# Side-chain swaps in a minibinder for a Niabella lipocalin

The target is a lipocalin family protein from Niabella beijingensis.

Target sequence: MNIYNNTMMIKKSLLSLSLVFIFFGCKKEADVADLLIGKWNYSARSYLVGVDKREQKEATDCTKKSFMELAAGGTFHRESYGDEVPNTGCQLSISDLKSYQYDAASKRLILTGGKSKENYKVISISKSKLVLQKLDEDGTLPPGELEYTYIR

Starting minibinder: MELEEEEDDEEVKEKIELYQRRFRRFIKYALDDGDSLGELIEDLESMIEHFKEELPNYYSEEEFEELYKYYVEELKEAHKRYLEEQREEEQ

All structures and binding effects described here are computed predictions, not measurements.

## Design 1

The predicted affinity of the R25H/E39L/D43E variant comes out behind that of the parent sequence, here the starting minibinder. In binder helix 1, His25 rests against target Pro142 and Pro143 but loses arginine's salt bridge to Glu145. In helix 2, Leu39 makes little contact, while Glu43 still pairs with target Arg45 but gives up aspartate's bonds to Lys57 and Tyr47. The lost polar contacts may explain the decline.

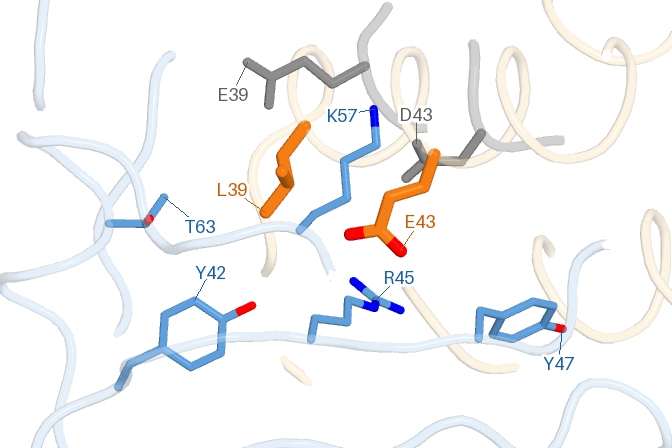
D43E and E39L near target Arg45, Tyr47 and Lys57, with old side chains gray, new ones orange and target residues blue. Throughout, dashed lines are the polar contacts of just the one model drawn; a bond that most other predictions lack is treated as absent in the text.

## Design 2

The binder with D32E/D35F/M47H is a stronger predicted hit and becomes the parent sequence. In the loop after helix 1, Phe35 trades a salt bridge with target Arg45 for contact with Arg45, Leu146 and Tyr148, a largely hydrophobic surface that plausibly suits a ring. Binder Glu42 now pairs with that arginine. The longer Glu32 keeps its salt bridge to target Lys134 and adds hydrogen bonds to Ser116 and Arg78. His47, like methionine, lies against target Tyr47 and Val49. The swaps share the credit.

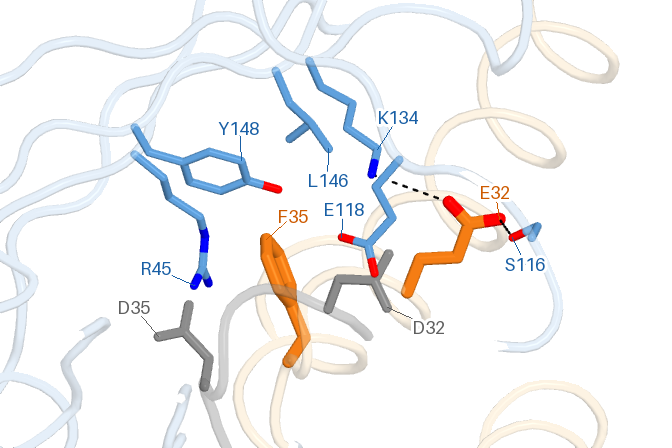
D32E and D35F near target Arg45, Lys134, Leu146 and Tyr148, with the old binder laid onto the new pose.

## Design 3

Introducing H47L/Y82W/Q86Y is expected to lower binding. Leu47 retains target Tyr47 but loses Val49. In binder helix 3, Trp82 meets target Ile94 as tyrosine did, and Tyr86 adds contacts with Ile94 and the Ser95 backbone. These gains apparently fail to offset losses elsewhere, including binder Phe35's contact with target Arg45.

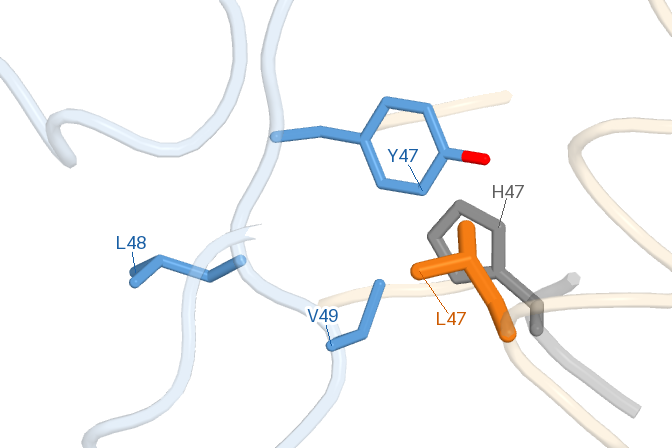
H47L beside target Tyr47, Leu48 and Val49.

## Design 4

E39P/S46Y appears highly detrimental to predicted binding. Pro39 keeps a backbone hydrogen bond to target Arg45 but cannot form glutamate's salt bridge, and proline may also strain helix 2. Tyr46 only grazes target Tyr47, abandoning serine's contact with Glu55 and hydrogen bond to Lys57. The ring may be too bulky for this polar site.

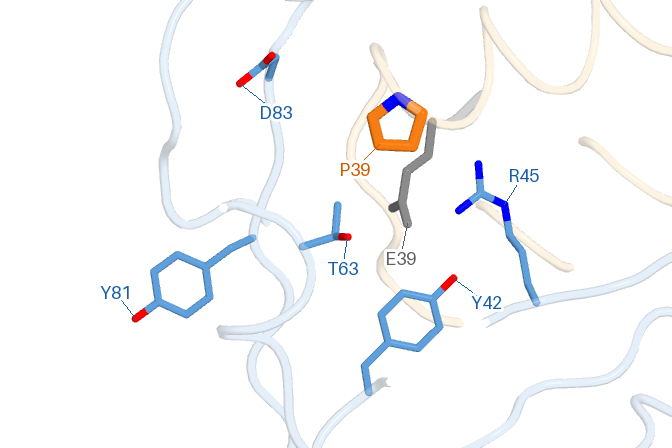
E39P near target Tyr42, Arg45 and Thr63.

## Design 5

For R22Q/F35D/Q86W, the computed call is much worse. Gln22 preserves a hydrogen bond to the target's Gly50 backbone, exchanging contact with Leu48 for Pro143 and Gly144. Trp86 hardly reaches the target. Asp35 restores the original salt bridge to target Arg45 but leaves Leu146 and Tyr148, which suggests that this loop position favors a nonpolar side chain.

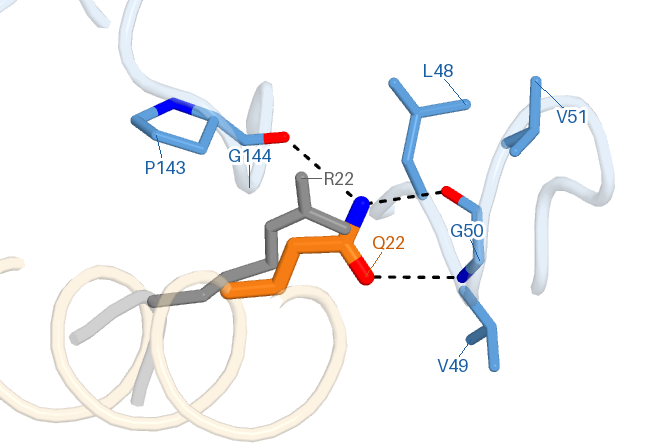
R22Q near target Leu48, Gly50, Pro143 and Gly144.

## Design 6

In this model, L18Y/L83K appears to leave the binder better at binding the target, and both swaps enter the parent sequence. In helix 3, leucine's contact with target Ile94 gives way to a Lys83 salt bridge with Glu84 and a hydrogen bond to the Ser93 backbone. The binder loop also gains backbone-directed hydrogen bonds. Tyr18 has no stable partner, so lysine beside an acidic target loop is the likelier explanation, though it is not tested alone.

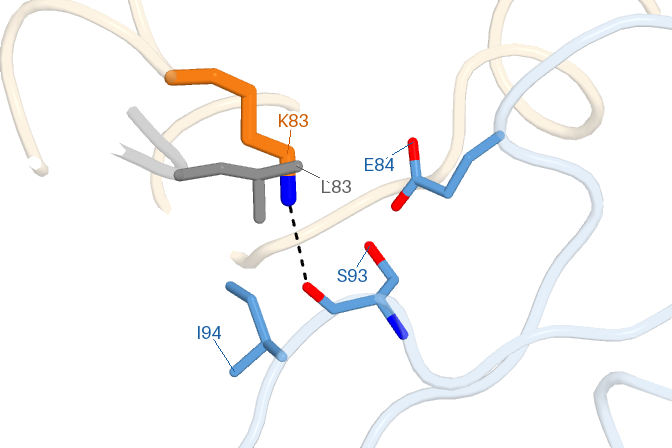
L83K near target Glu84, Ser93 and Ile94.

## Design 7

The A30G/G38A/E89R variant comes out behind the parent sequence in predicted affinity. Binder Gly38 makes a backbone-to-backbone hydrogen bond with target Asp83, which Ala38 loses, perhaps because even a methyl group obstructs so close an approach. Reversing the charge at binder position 89 removes a salt bridge to target Lys115, although binder Glu85 takes it up. Gly30 loses a marginal contact with target Leu146.

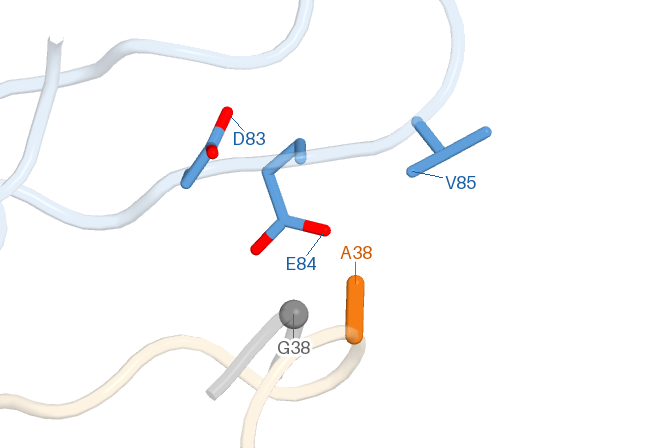
G38A beside target Asp83, Glu84 and Val85.

## Design 8

The binder with F26L/F35V/S36R is a comparable predicted hit, and the parent sequence stays. Leu26 preserves contact with target Tyr47 and Leu146. The smaller Val35 reaches only target Arg45, while Arg36 lies along Gly82, Asp83 and Ser93 without serine's backbone hydrogen bond. Neither aromatic ring seems indispensable in this combination.

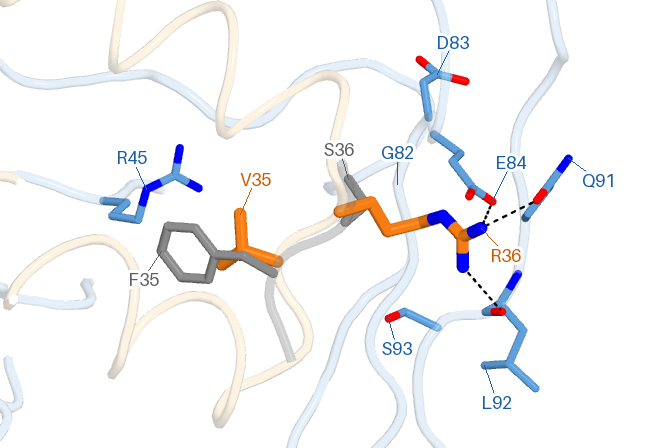
S36R and F35V near target Arg45, Gly82, Asp83 and Ser93.

## Design 9

Introducing R25V/A30R/E39Q is expected to leave binding about the same, so the swaps are not kept. Val25 exchanges a salt bridge to target Asp136 for contact with Pro143, and Arg30 settles against Leu146. Gln39 loses the charge pairing with target Arg45 but still lies against Arg45 and Thr63. Glutamate's shape and polarity may therefore matter more here than its charge.

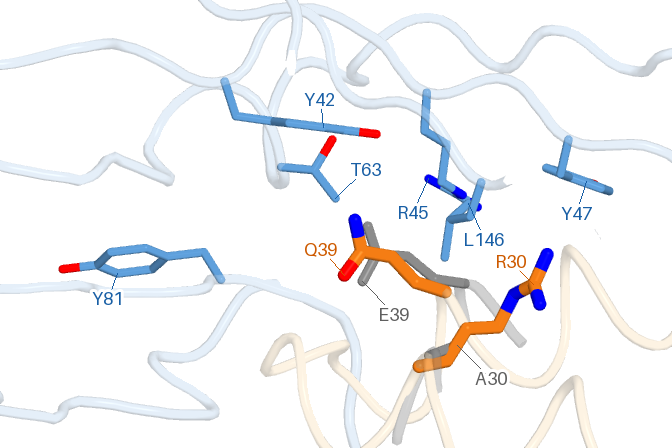
E39Q and A30R near target Arg45, Thr63 and Leu146.

## Design 10

L37E/H50A appears detrimental to predicted binding. Glu37 replaces a leucine that rests on target Glu84, bringing like charges together. Farther along helix 2, Ala50 retains target Val49 but no longer reaches Lys53. Repulsion is a plausible cause, although this design cannot separate the swaps.

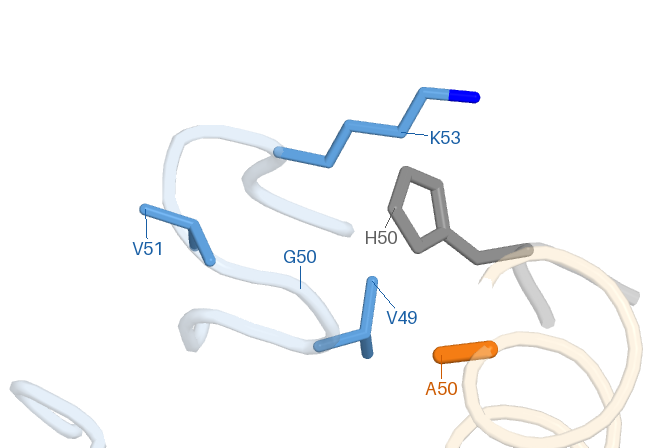
H50A near target Val49 and Lys53.

## Design 11

For L37Y/D43W/H50L, the computed call is much worse. Tyr37 adds contact with target Val85 and a backbone hydrogen bond to Asp83, and Leu50 touches Val49 and Gly50 but loses Lys53. Trp43 still meets target Tyr47, yet forfeits aspartate's hydrogen bond to it and the salt bridge to Arg45. Together with design 1, this suggests that binder position 43 favors a short acidic side chain.

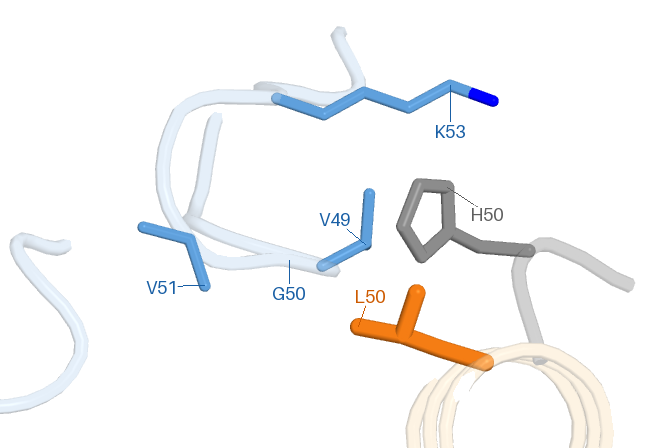
H50L near target Val49, Gly50 and Lys53.

## Design 12

In this model, R22S/E39F appears to leave the binder worse at binding the target. Arg22 spans target Leu48, Pro143 and Gly144 and hydrogen-bonds to the backbone of Val49 and Gly50, whereas the short Ser22 holds none of them. Phe39 meets target Tyr42 and Arg45 without a salt bridge. The binder also shifts on the target, possibly because its arginine anchor is gone.

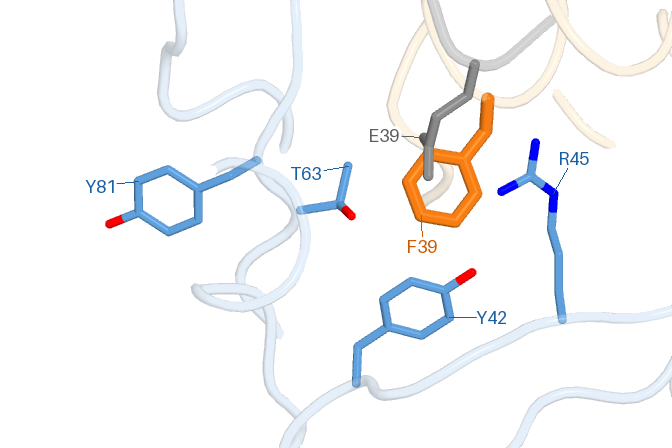
E39F near target Tyr42, Arg45 and Thr63.

## Design 13

The predicted affinity of the E7A/F26V/H50A variant comes out ahead, making it the parent sequence. Binder position 7 has no lasting target contact before or after. Val26 withdraws from target Tyr47 and Leu146, and Ala50 again keeps only Val49. Meanwhile, binder Tyr18 and Arg22 gain hydrogen bonds to the target backbone at Gly50 and Leu48, respectively. Smaller side chains may let helix 1 settle differently, but the swapped residues' own contacts do not explain the gain. The return of H50A casts further suspicion on L37E in design 10.

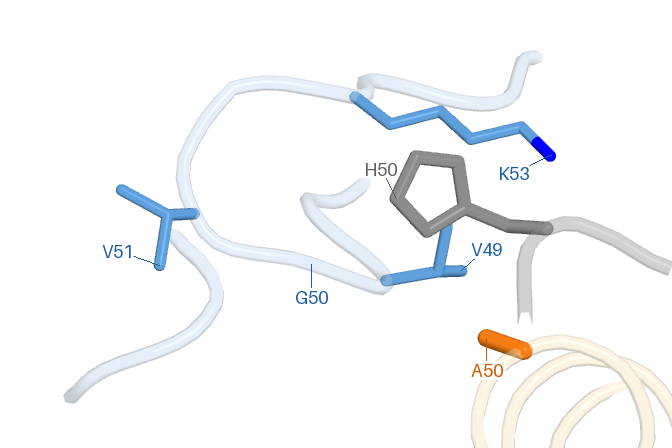
H50A beside target Val49, Gly50 and Lys53.

## Design 14

The binder with R25K/L37G/S46I is a weaker predicted hit. Lys25 reproduces arginine's contacts with target Asp136 and Pro142, while Gly37 drops already faint contacts. Ile46 touches target Glu55 and Lys57 but cannot hydrogen-bond to them as serine does, which, like design 4, argues for a small polar residue. The binding pose also moves, and binder Tyr18 leaves target Gly50.

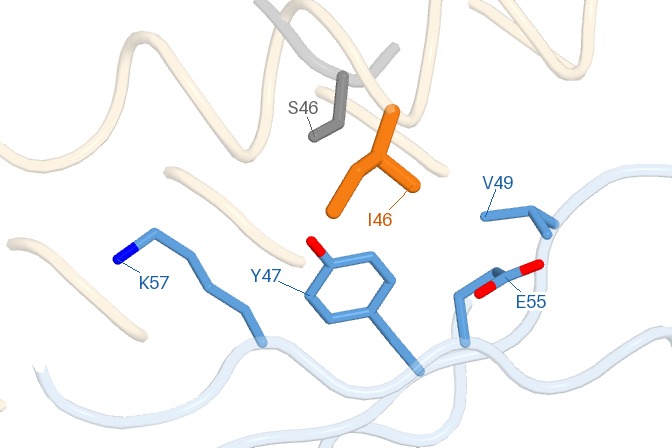
S46I near target Glu55 and Lys57.

## Design 15

Introducing Y29L/E32D/E90Y is expected to lower binding. Leu29 keeps tyrosine's contacts with target Lys134 and Leu146, and Asp32 hydrogen-bonds to Ser116, which glutamate only touches. Tyr90 preserves the contacts with target Leu97 while removing a like charge near Asp96. These contacts do not account for the decline.

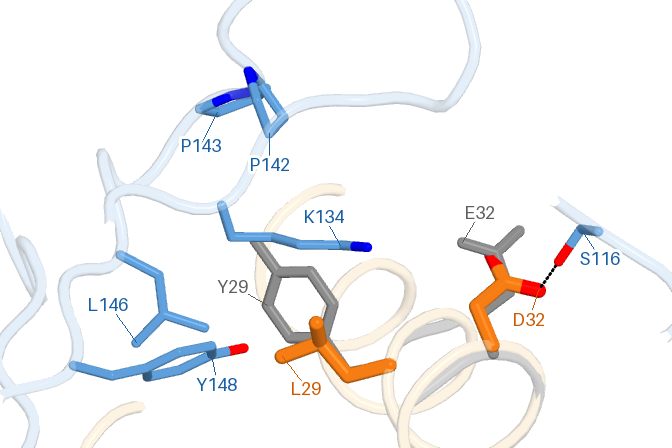
Y29L and E32D near target Ser116, Lys134 and Leu146.

## Design 16

G38K/I41Y appears detrimental to predicted binding. Lys38 touches target Asp83 but forms no salt bridge and loses glycine's backbone hydrogen bond. Position 41 of the binder stays clear of the target with either residue. The binder shifts, and, as in design 7, a side chain at position 38 seems to hinder the backbones' approach.

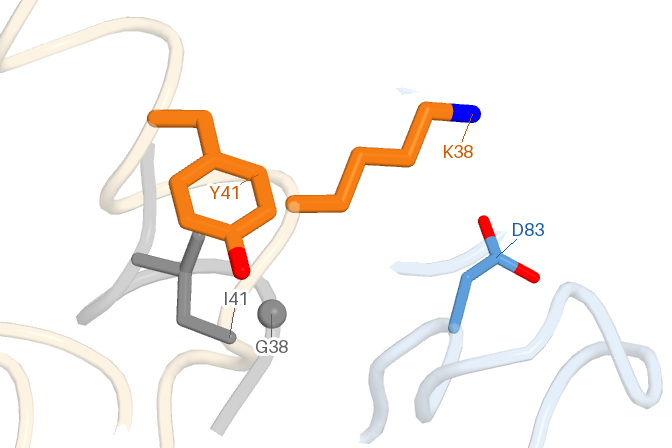
G38K and I41Y with target Asp83.

## Design 17

For Y29F/E32K/K83L, the computed call is much worse. Phe29 retains target Lys134 and Leu146 and adds Pro142. Lys32 leaves target Ser116, perhaps because a positive charge is unwelcome in a region that includes Lys134 and Arg78. In the parent sequence, Lys83 by now simply rests on target Ile94, and Leu83 loses even that contact. Binder Tyr18 and Phe35 also lose contacts, so the cause cannot be assigned to one swap.

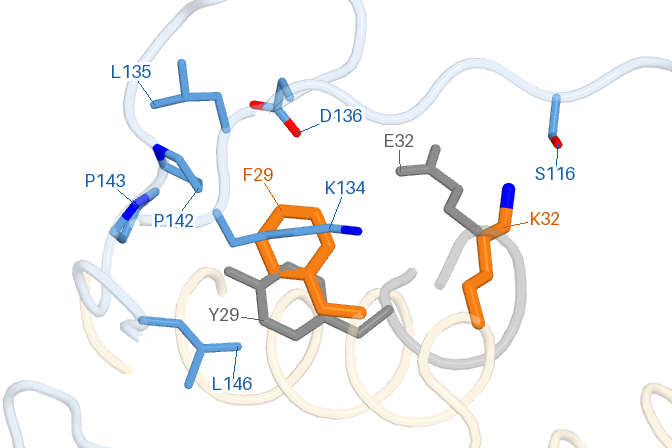
Y29F and E32K near target Ser116, Lys134, Pro142 and Leu146.

## What the target favors

Design 13 is the best overall. It carries E7A/L18Y/F26V/D32E/D35F/M47H/H50A/L83K and is predicted to bind far better than the starting minibinder, with a confidently modelled interface.

Final sequence: MELEEEADDEEVKEKIEYYQRRFRRVIKYALEDGFSLGELIEDLESHIEAFKEELPNYYSEEEFEELYKYYVEELKEAHKRYKEEQREEEQ

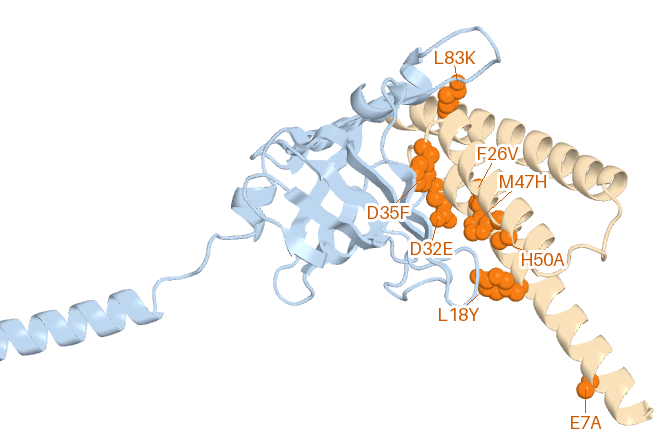
The final complex, with the target pale blue, the binder pale orange and side chains that differ from the start shown as orange spheres.

Because the swaps come in groups, individual preferences remain inferences. In helix 2, the predictions favor acidic Glu39, Glu42 and Asp43 around target Arg45, with Asp43 also bonding to Tyr47 and glutamine apparently tolerated at position 39. They favor Gly38 for backbone pairing with target Asp83, a small hydroxyl-bearing Ser46 for Glu55 and Lys57, and His47 against Tyr47 and Val49. Alanine suffices at binder position 50.

In helix 1 and the following loop, the predictions favor Tyr18 and the long Arg22, which hydrogen-bond to the target backbone at Gly50 and Leu48. They also favor Tyr29 against target Lys134 and Leu146, Glu32 beside Ser116, and a nonpolar residue at binder position 35, where phenylalanine covers target Arg45, Leu146 and Tyr148. Binder position 26 can be as small as valine. In helix 3, Tyr82 and Lys83 flank target Ile94.

The predictions disfavor any added side chain at binder position 38, proline or large hydrophobic residues at 39, and bulky replacements for Asp43 or Ser46. They also argue against shortening Arg22 or placing an acid at 35 or 37, or lysine at 32. Added bulk generally fares poorly where it displaces a well-placed hydrogen bond or salt bridge.